Side-chain changes in a nanobody modelled against a phage metallopeptidase domain

The target is a phage metallopeptidase domain-containing protein from bacteria, possibly a single domain of it.

Target sequence: MASFKKNDLKVVSDALEIAEDATGNFYKFSLGQWKRHRYDVKTRSSFKPGEMNFSALAVLFKGMRMVEDFHPRTKDKDFYFICLQDHSILEVLERDRYLTLLPLLIYVFTHELVHIVRFCNFFQMFDASQKQRFEEEGIVHRTTFEILKDFSLPNLDYVLDSYRDHRMCEIVS

Starting nanobody: DVQLVESGGGLVQPGGSLRLSCAASESLFRLGIMAWYRQGPGEQRELVAVIFSSGSTYYADSVKGRFTISRDNAKNMVYLLMSNLRPEDTAVYYCNRLNSGPWGQGTQVTVSS

Computed backbone of the complex, before any changes:
């Protein structure tokens, strides 16, 4: 089962930088504000049991970071993991020669970052009902398109067209 | 408000070279990802080259191997070294943050025999 190689991981880092910049500009973040949105990225080499998924390109997990506090008035802050599914991403690239890693990962990361921004700003609850999650995926999908539609990066338009009407099976869900 | 000023364009023969410069009014560290774009007569603006905060670079297929983007964070400068120029490289060249507006004046590059 394939996993990202060293050169792929370099592209992962570059794609994330673009996605953070694009998403931050959309939400009018100040420069560097992403450090306040608590998340991290995992690839297959760092997965724990249960983090593999064979039908999605990424899976968003909510984690808890415990802060020891003898006064219960302080809550742990939410922490999110974007688990990239190396095997699924590499399979998609192998099956469609017009897809390339950089623009595909920009789309995937932007989608997950929009979810995270919406969770962190209380637009949506992570443990929401199935109906609410379906509606949320629609909002996130459209927002991702709005963020990226005017990018001039080669092959990004192809990615957007390929996933424009992907409604019940988003890259992440 | 960030100011980006492009310079270094001109008239050059096919096969020639030019170095474009982009002066930023703000630290490149704070600006992040920088890019060069170009727009030919009657054409849409297209991405030419990208330089990431890491120093990684990306090039459009049409210029790969001929153009080199670089940055000097200490001088707040971004450069585009263009070699083996062709008539189809004729365009106004713009420097900007990746997919950001507004656009500056640009610098005209004309490749003509």
């Amino acid at each position: 089962m394939a996993s990202f190689k060293k050169n792929d991981l370099k592209v992962v880092s570059d794609a994330l930088e673009i996605a953070e910049d694009a998403t931050g500009n959309f939400y009018k973040f100040s420069l560097g504000q992403w450090k306040r949105h608590r998340y991290d990225v995992k690839t297959r080499s760092s997965f724990k049991p249960g983090e593999m998924n064979f039908s999605a390109l990424a899976v968003l997990f909510k984690g808890m970071r415990m802060v020891e506090d003898f006064h219960p008035r302080t809550k742990d802050k939410d922490f999110y993991f974007i688990c990239l599914q190396d095997h699924s991403i590499l399979e998609v690239l192998e099956r469609d020669r017009y897809l390339t890693l950089l623009p595909l990962l920009i789309y995937v990361f932007t989608h997950e970052l929009v979810h995270i921004v919406r969770f962190c700003n209380f637009f949506q609850m992570f443990d929401a009902s199935q109906k609410q999650r379906f509606e949320e995926e629609g909002i996130v999908h459209r927002t991702t398109f709005e963020i990226l539609k005017d990018f001039s990066l080669p092959n990004l338009d192809y990615v957007l067209d390929s996933y424009r009407d992907h409604r019940m099976c988003e890259i992440v869900s | 408000d960030v100011q980006l000023v492009e310079s270094g364009g001109g008239l050059v023969q096919p096969g020639g070279s030019l170095r474009l410069s982009c002066a930023a009014s703000e630290s490149l560290f704070r600006l992040g990802i920088m890019a060069w774009y170009r727009q030919g007569p009657g054409e849409q603006r297209e991405l030419v080259a990208v330089i990431f905060s890491s120093g990684s670079t990306y090039y459009a297929d049409s210029v790969k191997g001929r153009f080199t983007i670089s940055r000097d964070n200490a001088k707040n400068m971004v450069y585009l070294l263009m070699s083996n120029l062709r008539p189809e490289d004729t365009a106004v060249y713009y420097c900007n943050r990746l997919n950001s507006g507004p656009w500056g004046q640009g610098t005209q590059v004309t490749v003509s025999s």

The starting design lies against a helix and nearby loops of the target. Along the helix, binder I33 (CDR1) packs against E17 and I18, F52 (CDR2) covers D14 and I18, S53 hydrogen-bonds to E17, and R97 (CDR3) forms a salt bridge with D21. Binder L47, Y58, L98 and N99 reach a largely hydrophobic patch around target F151 and L153. Numbering is sequential along each chain and follows no antibody scheme.

All structures and effects here are computed, not measured, and come from comparing predicted interfaces. Each step alters the best design so far, called the parent.

Step 1. With S53Q/N99D, predicted binding is much weaker. In the parent, S53 bonds to target E17 and N99 rests on target F151, whereas the variant has no reliable placement. Glutamine may be too long for the serine's bond, and aspartate brings negative charge to an acidic surface.

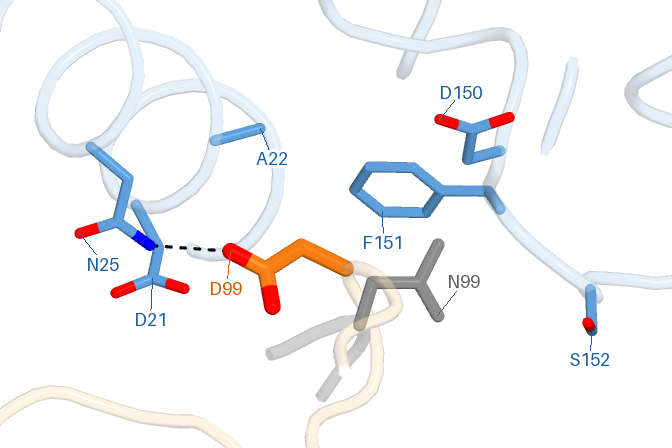
N99D near target D150 and F151, with the old side chain gray, the new one orange and target residues blue. Only one of the repeated predictions is pictured each time, with dashes for its possible hydrogen bonds; the text goes by what most predictions agree on, which may be fewer bonds.

Step 2. S54Y/Y58W is expected to reduce affinity greatly. Binder S54 only grazes target D14, while Y58 lies against target L102, L153 and P154. The enlarged side chains may crowd CDR2, although the modelled complex is too uncertain to show this.

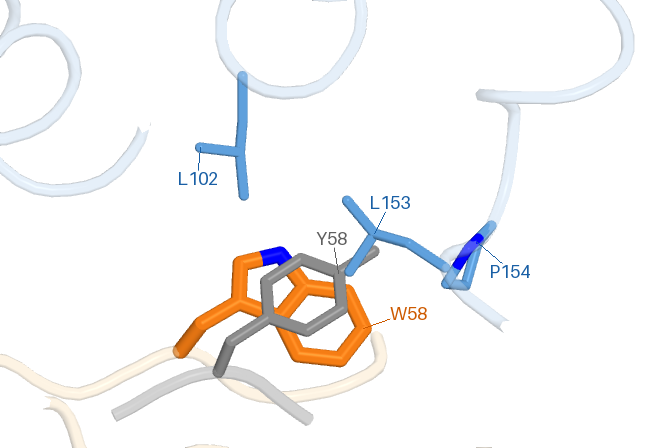
Y58W beside target L102, L153 and P154.

Step 3. S53E/S56A is computed to be strongly unfavorable. Glutamate replaces a hydrogen-bond partner of target E17 with a like charge, and alanine removes a hydroxyl near target K10 and D14. Repulsion is plausible, but no dependable pose emerges.

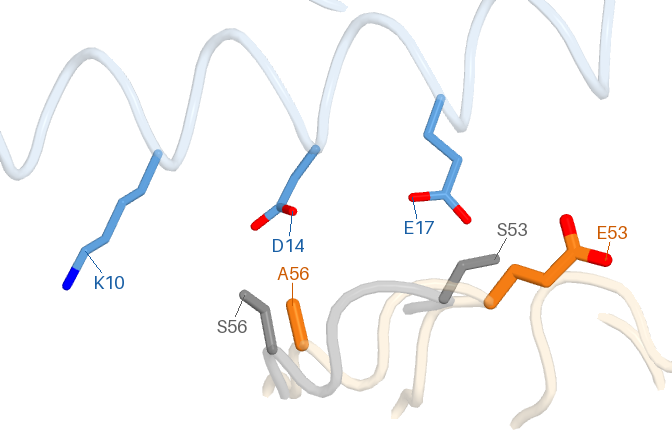
S53E/S56A with target K10, D14 and E17.

Step 4. For F52Y/Y58L, predicted affinity is far lower. Tyrosine adds a hydroxyl to the ring covering target D14 and I18, and leucine replaces the ring against target L102, L153 and P154. The variant's position is uncertain, and either change could be responsible.

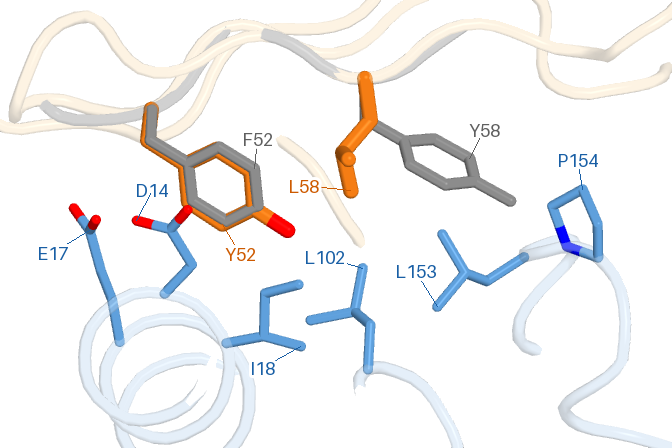
F52Y/Y58L laid onto the parent's pose, near target D14, I18 and L153.

Step 5. The predicted effect of F52I/Y58T is strongly negative. Both aromatic rings give way to shorter, branched side chains, which may cover target I18 and L153 less well. No convincing arrangement is found.

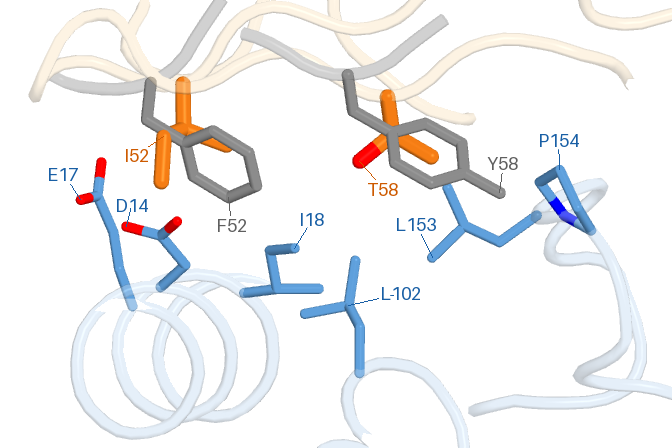
F52I/Y58T with target I18, L102 and L153.

Step 6. F52N/S53W gives weaker predicted binding. A small polar residue replaces the ring on target I18, and a bulky one replaces the serine at target E17. Packing and hydrogen bonding may both suffer, though the pose is unresolved.

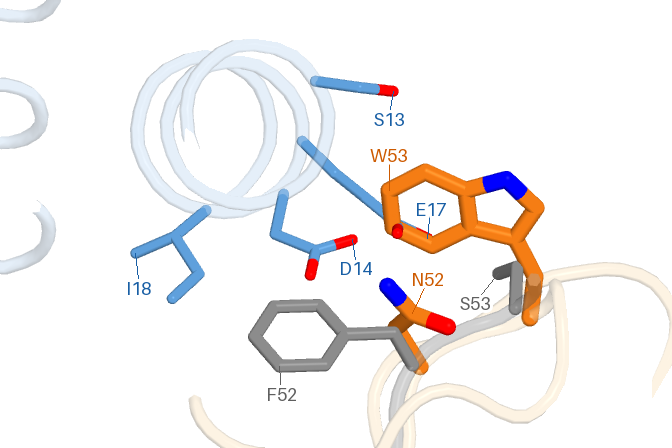
F52N/S53W laid onto the parent's pose, near target D14, E17 and I18.

Step 7. S53Y/L98Y is expected to lower affinity sharply. The E17-binding serine is again replaced, and tyrosine may be too large for the space that binder L98 fills between target I18 and F151. The variant cannot be placed with confidence.

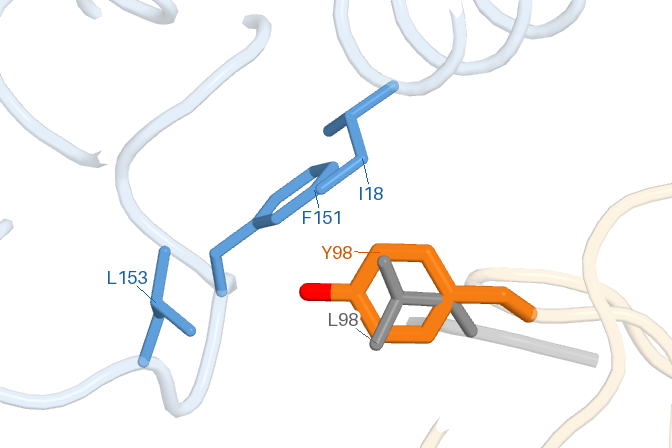
L98Y among target I18, F151 and L153.

Step 8. R30S/S100G leaves predicted affinity essentially unchanged, and the parent is kept. Binder R30 loses a marginal contact with target L31, and neither serine nor glycine at 100 engages the target consistently, so little appears to be at stake.

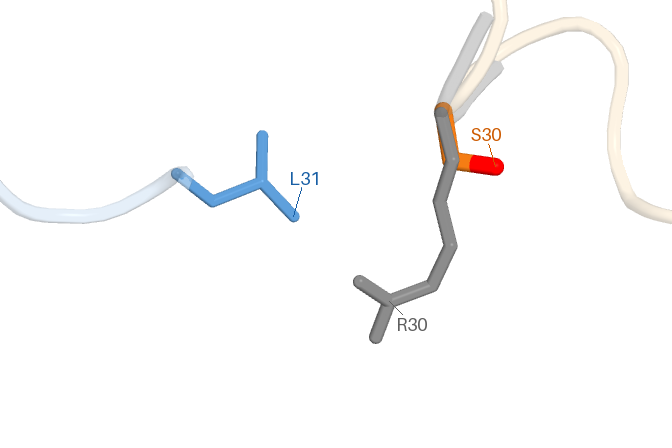
R30S near target L31.

Step 9. R97P alone makes predicted binding much weaker. Proline cannot form arginine's salt bridge with target D21 and also constrains the backbone at the base of CDR3. Either could explain why a well-defined pose is lost.

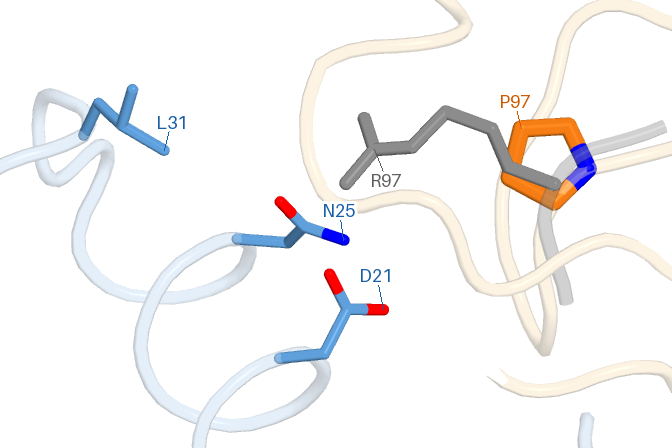
R97P near target D21 and N25.

Step 10. I33F is computed to be favorable and becomes the parent. Phenylalanine keeps the packing against target E17 and I18, extends it to D21, and gains a hydrogen bond from its backbone to E17. The broader ring probably covers this face of the helix more fully.

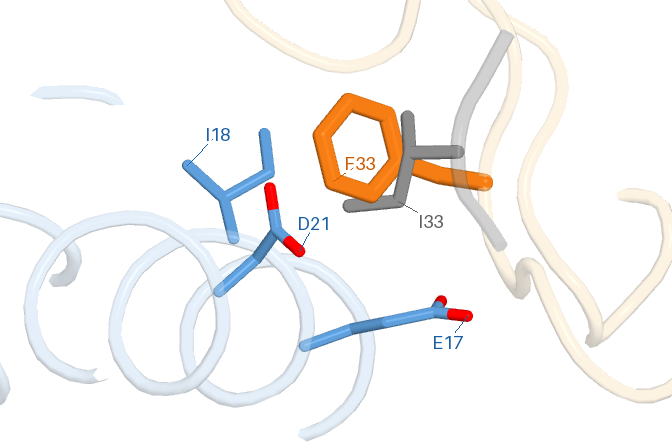
I33F against target E17, I18 and D21.

Step 11. On the new parent, F52Y/Y58N has a large negative predicted effect. The packing of F52 on target D14 and I18, and of Y58 on L153 and P154, gives way to an uncertain complex. Added polarity may suit these sites poorly, and F52Y is shared with step 4.

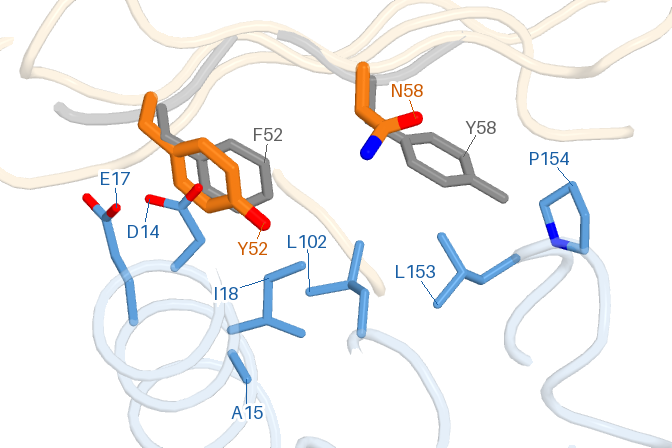
F52Y/Y58N laid onto the parent's pose, near target I18, L153 and P154.

Step 12. With G32Y, predicted affinity is lower. The glycine sits at the margin of target E17, whereas the tyrosine brushes target D40 and V41 in a different pose. The original arrangement may have no room for a ring here.

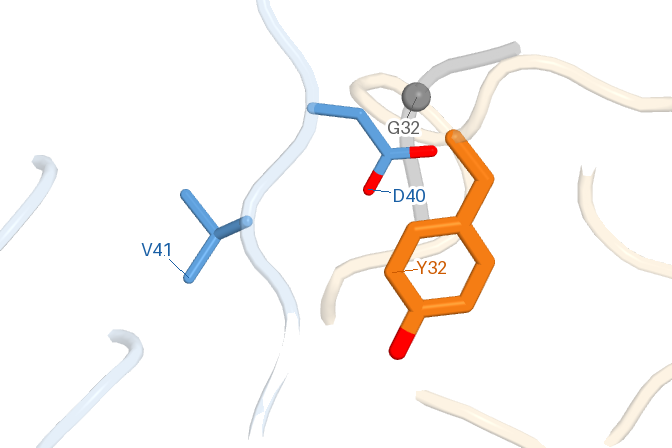
G32Y near target D40 and V41, with the parent laid onto the new pose.

Step 13. S100R/G101K is expected to enhance affinity, and both changes are carried forward. Where serine only skimmed target N25, arginine packs against it, hydrogen-bonds to it and to the D21 backbone, and forms a salt bridge with D21. Position 101 has no persistent contact before or after, so the arginine is the likelier contributor, although it is not tested alone.

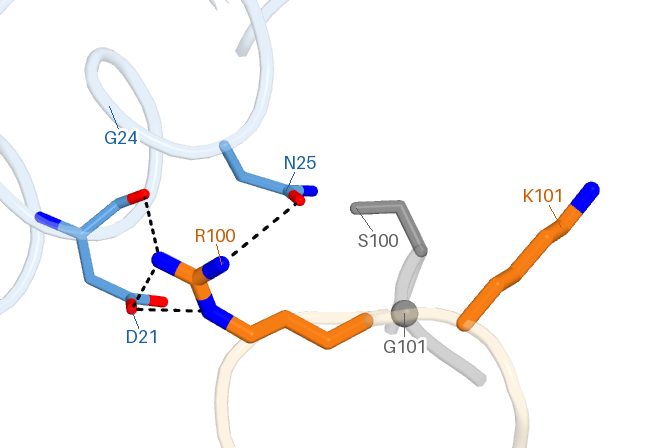
S100R/G101K near target D21 and N25, with the parent laid onto the new pose.

Step 14. R30W/R97A is computed to be highly unfavorable. In this parent R30 packs against target L31, which tryptophan scarcely reaches, and alanine gives up the packing and salt bridge of R97 with target D21. Together with step 9, this suggests that R100 cannot stand in for R97.

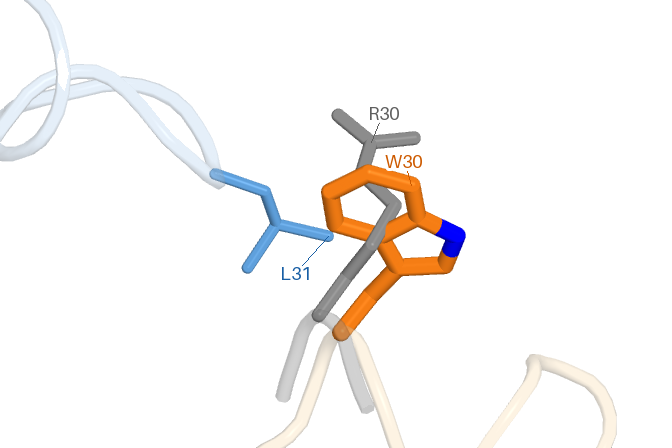
R30W beside target L31.

Step 15. With F29S/Y58L, predicted binding is much stronger, and both changes are kept. Position 29 stays clear of the target. Leucine at 58 trades contact with target L153 and P154 for L102, while binder S54 gains packing against target K10, perhaps because CDR2 settles differently. The contacts do not fully explain so large a gain, and neither change is isolated. Since Y58L also appears in step 4, the loss there may reflect F52Y or the different parent.

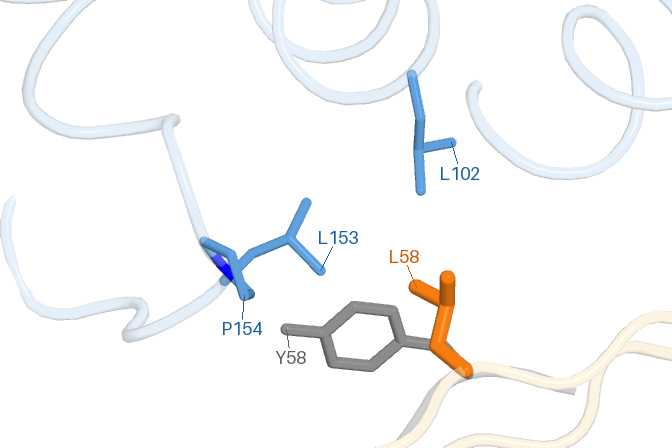
Y58L with target L102, L153 and P154.

The best design overall carries F29S/I33F/Y58L/S100R/G101K. Its interface is confidently modelled, and its predicted affinity is far higher than that of the starting design.

Final nanobody: DVQLVESGGGLVQPGGSLRLSCAASESLSRLGFMAWYRQGPGEQRELVAVIFSSGSTLYADSVKGRFTISRDNAKNMVYLLMSNLRPEDTAVYYCNRLNRKPWGQGTQVTVSS

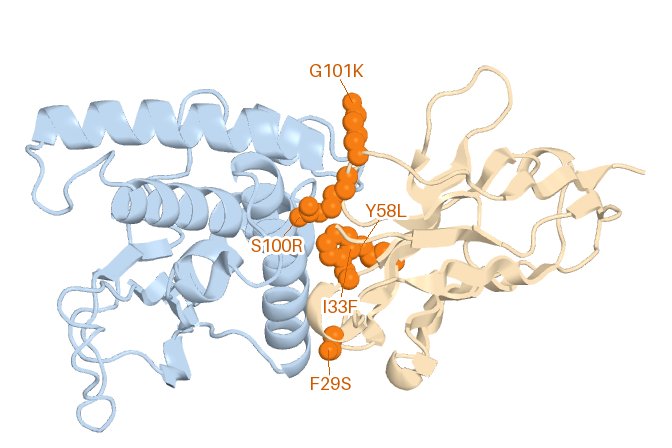
The final complex, with the target pale blue, the binder pale orange and side chains that differ from the start as orange spheres.

The predictions favor a binder that follows the target's acidic helix from D14 to N25. They favor arginines at binder 97 and 100 around target D21, phenylalanines at 33 and 52 over target I18, and small hydroxyl side chains at 53, 54 and 56 to bond with target E17 and D14. Beside the helix, the preferred design places leucines at 47, 58 and 98 against target L153, L102 and F151, respectively, and N99 bonds to the D150 backbone.

They disfavor removing R97 or putting a bulky ring at 32. Replacing F52 or S53, or adding acidic residues near the target's carboxylates, also appears best avoided, although that evidence comes entirely from paired changes.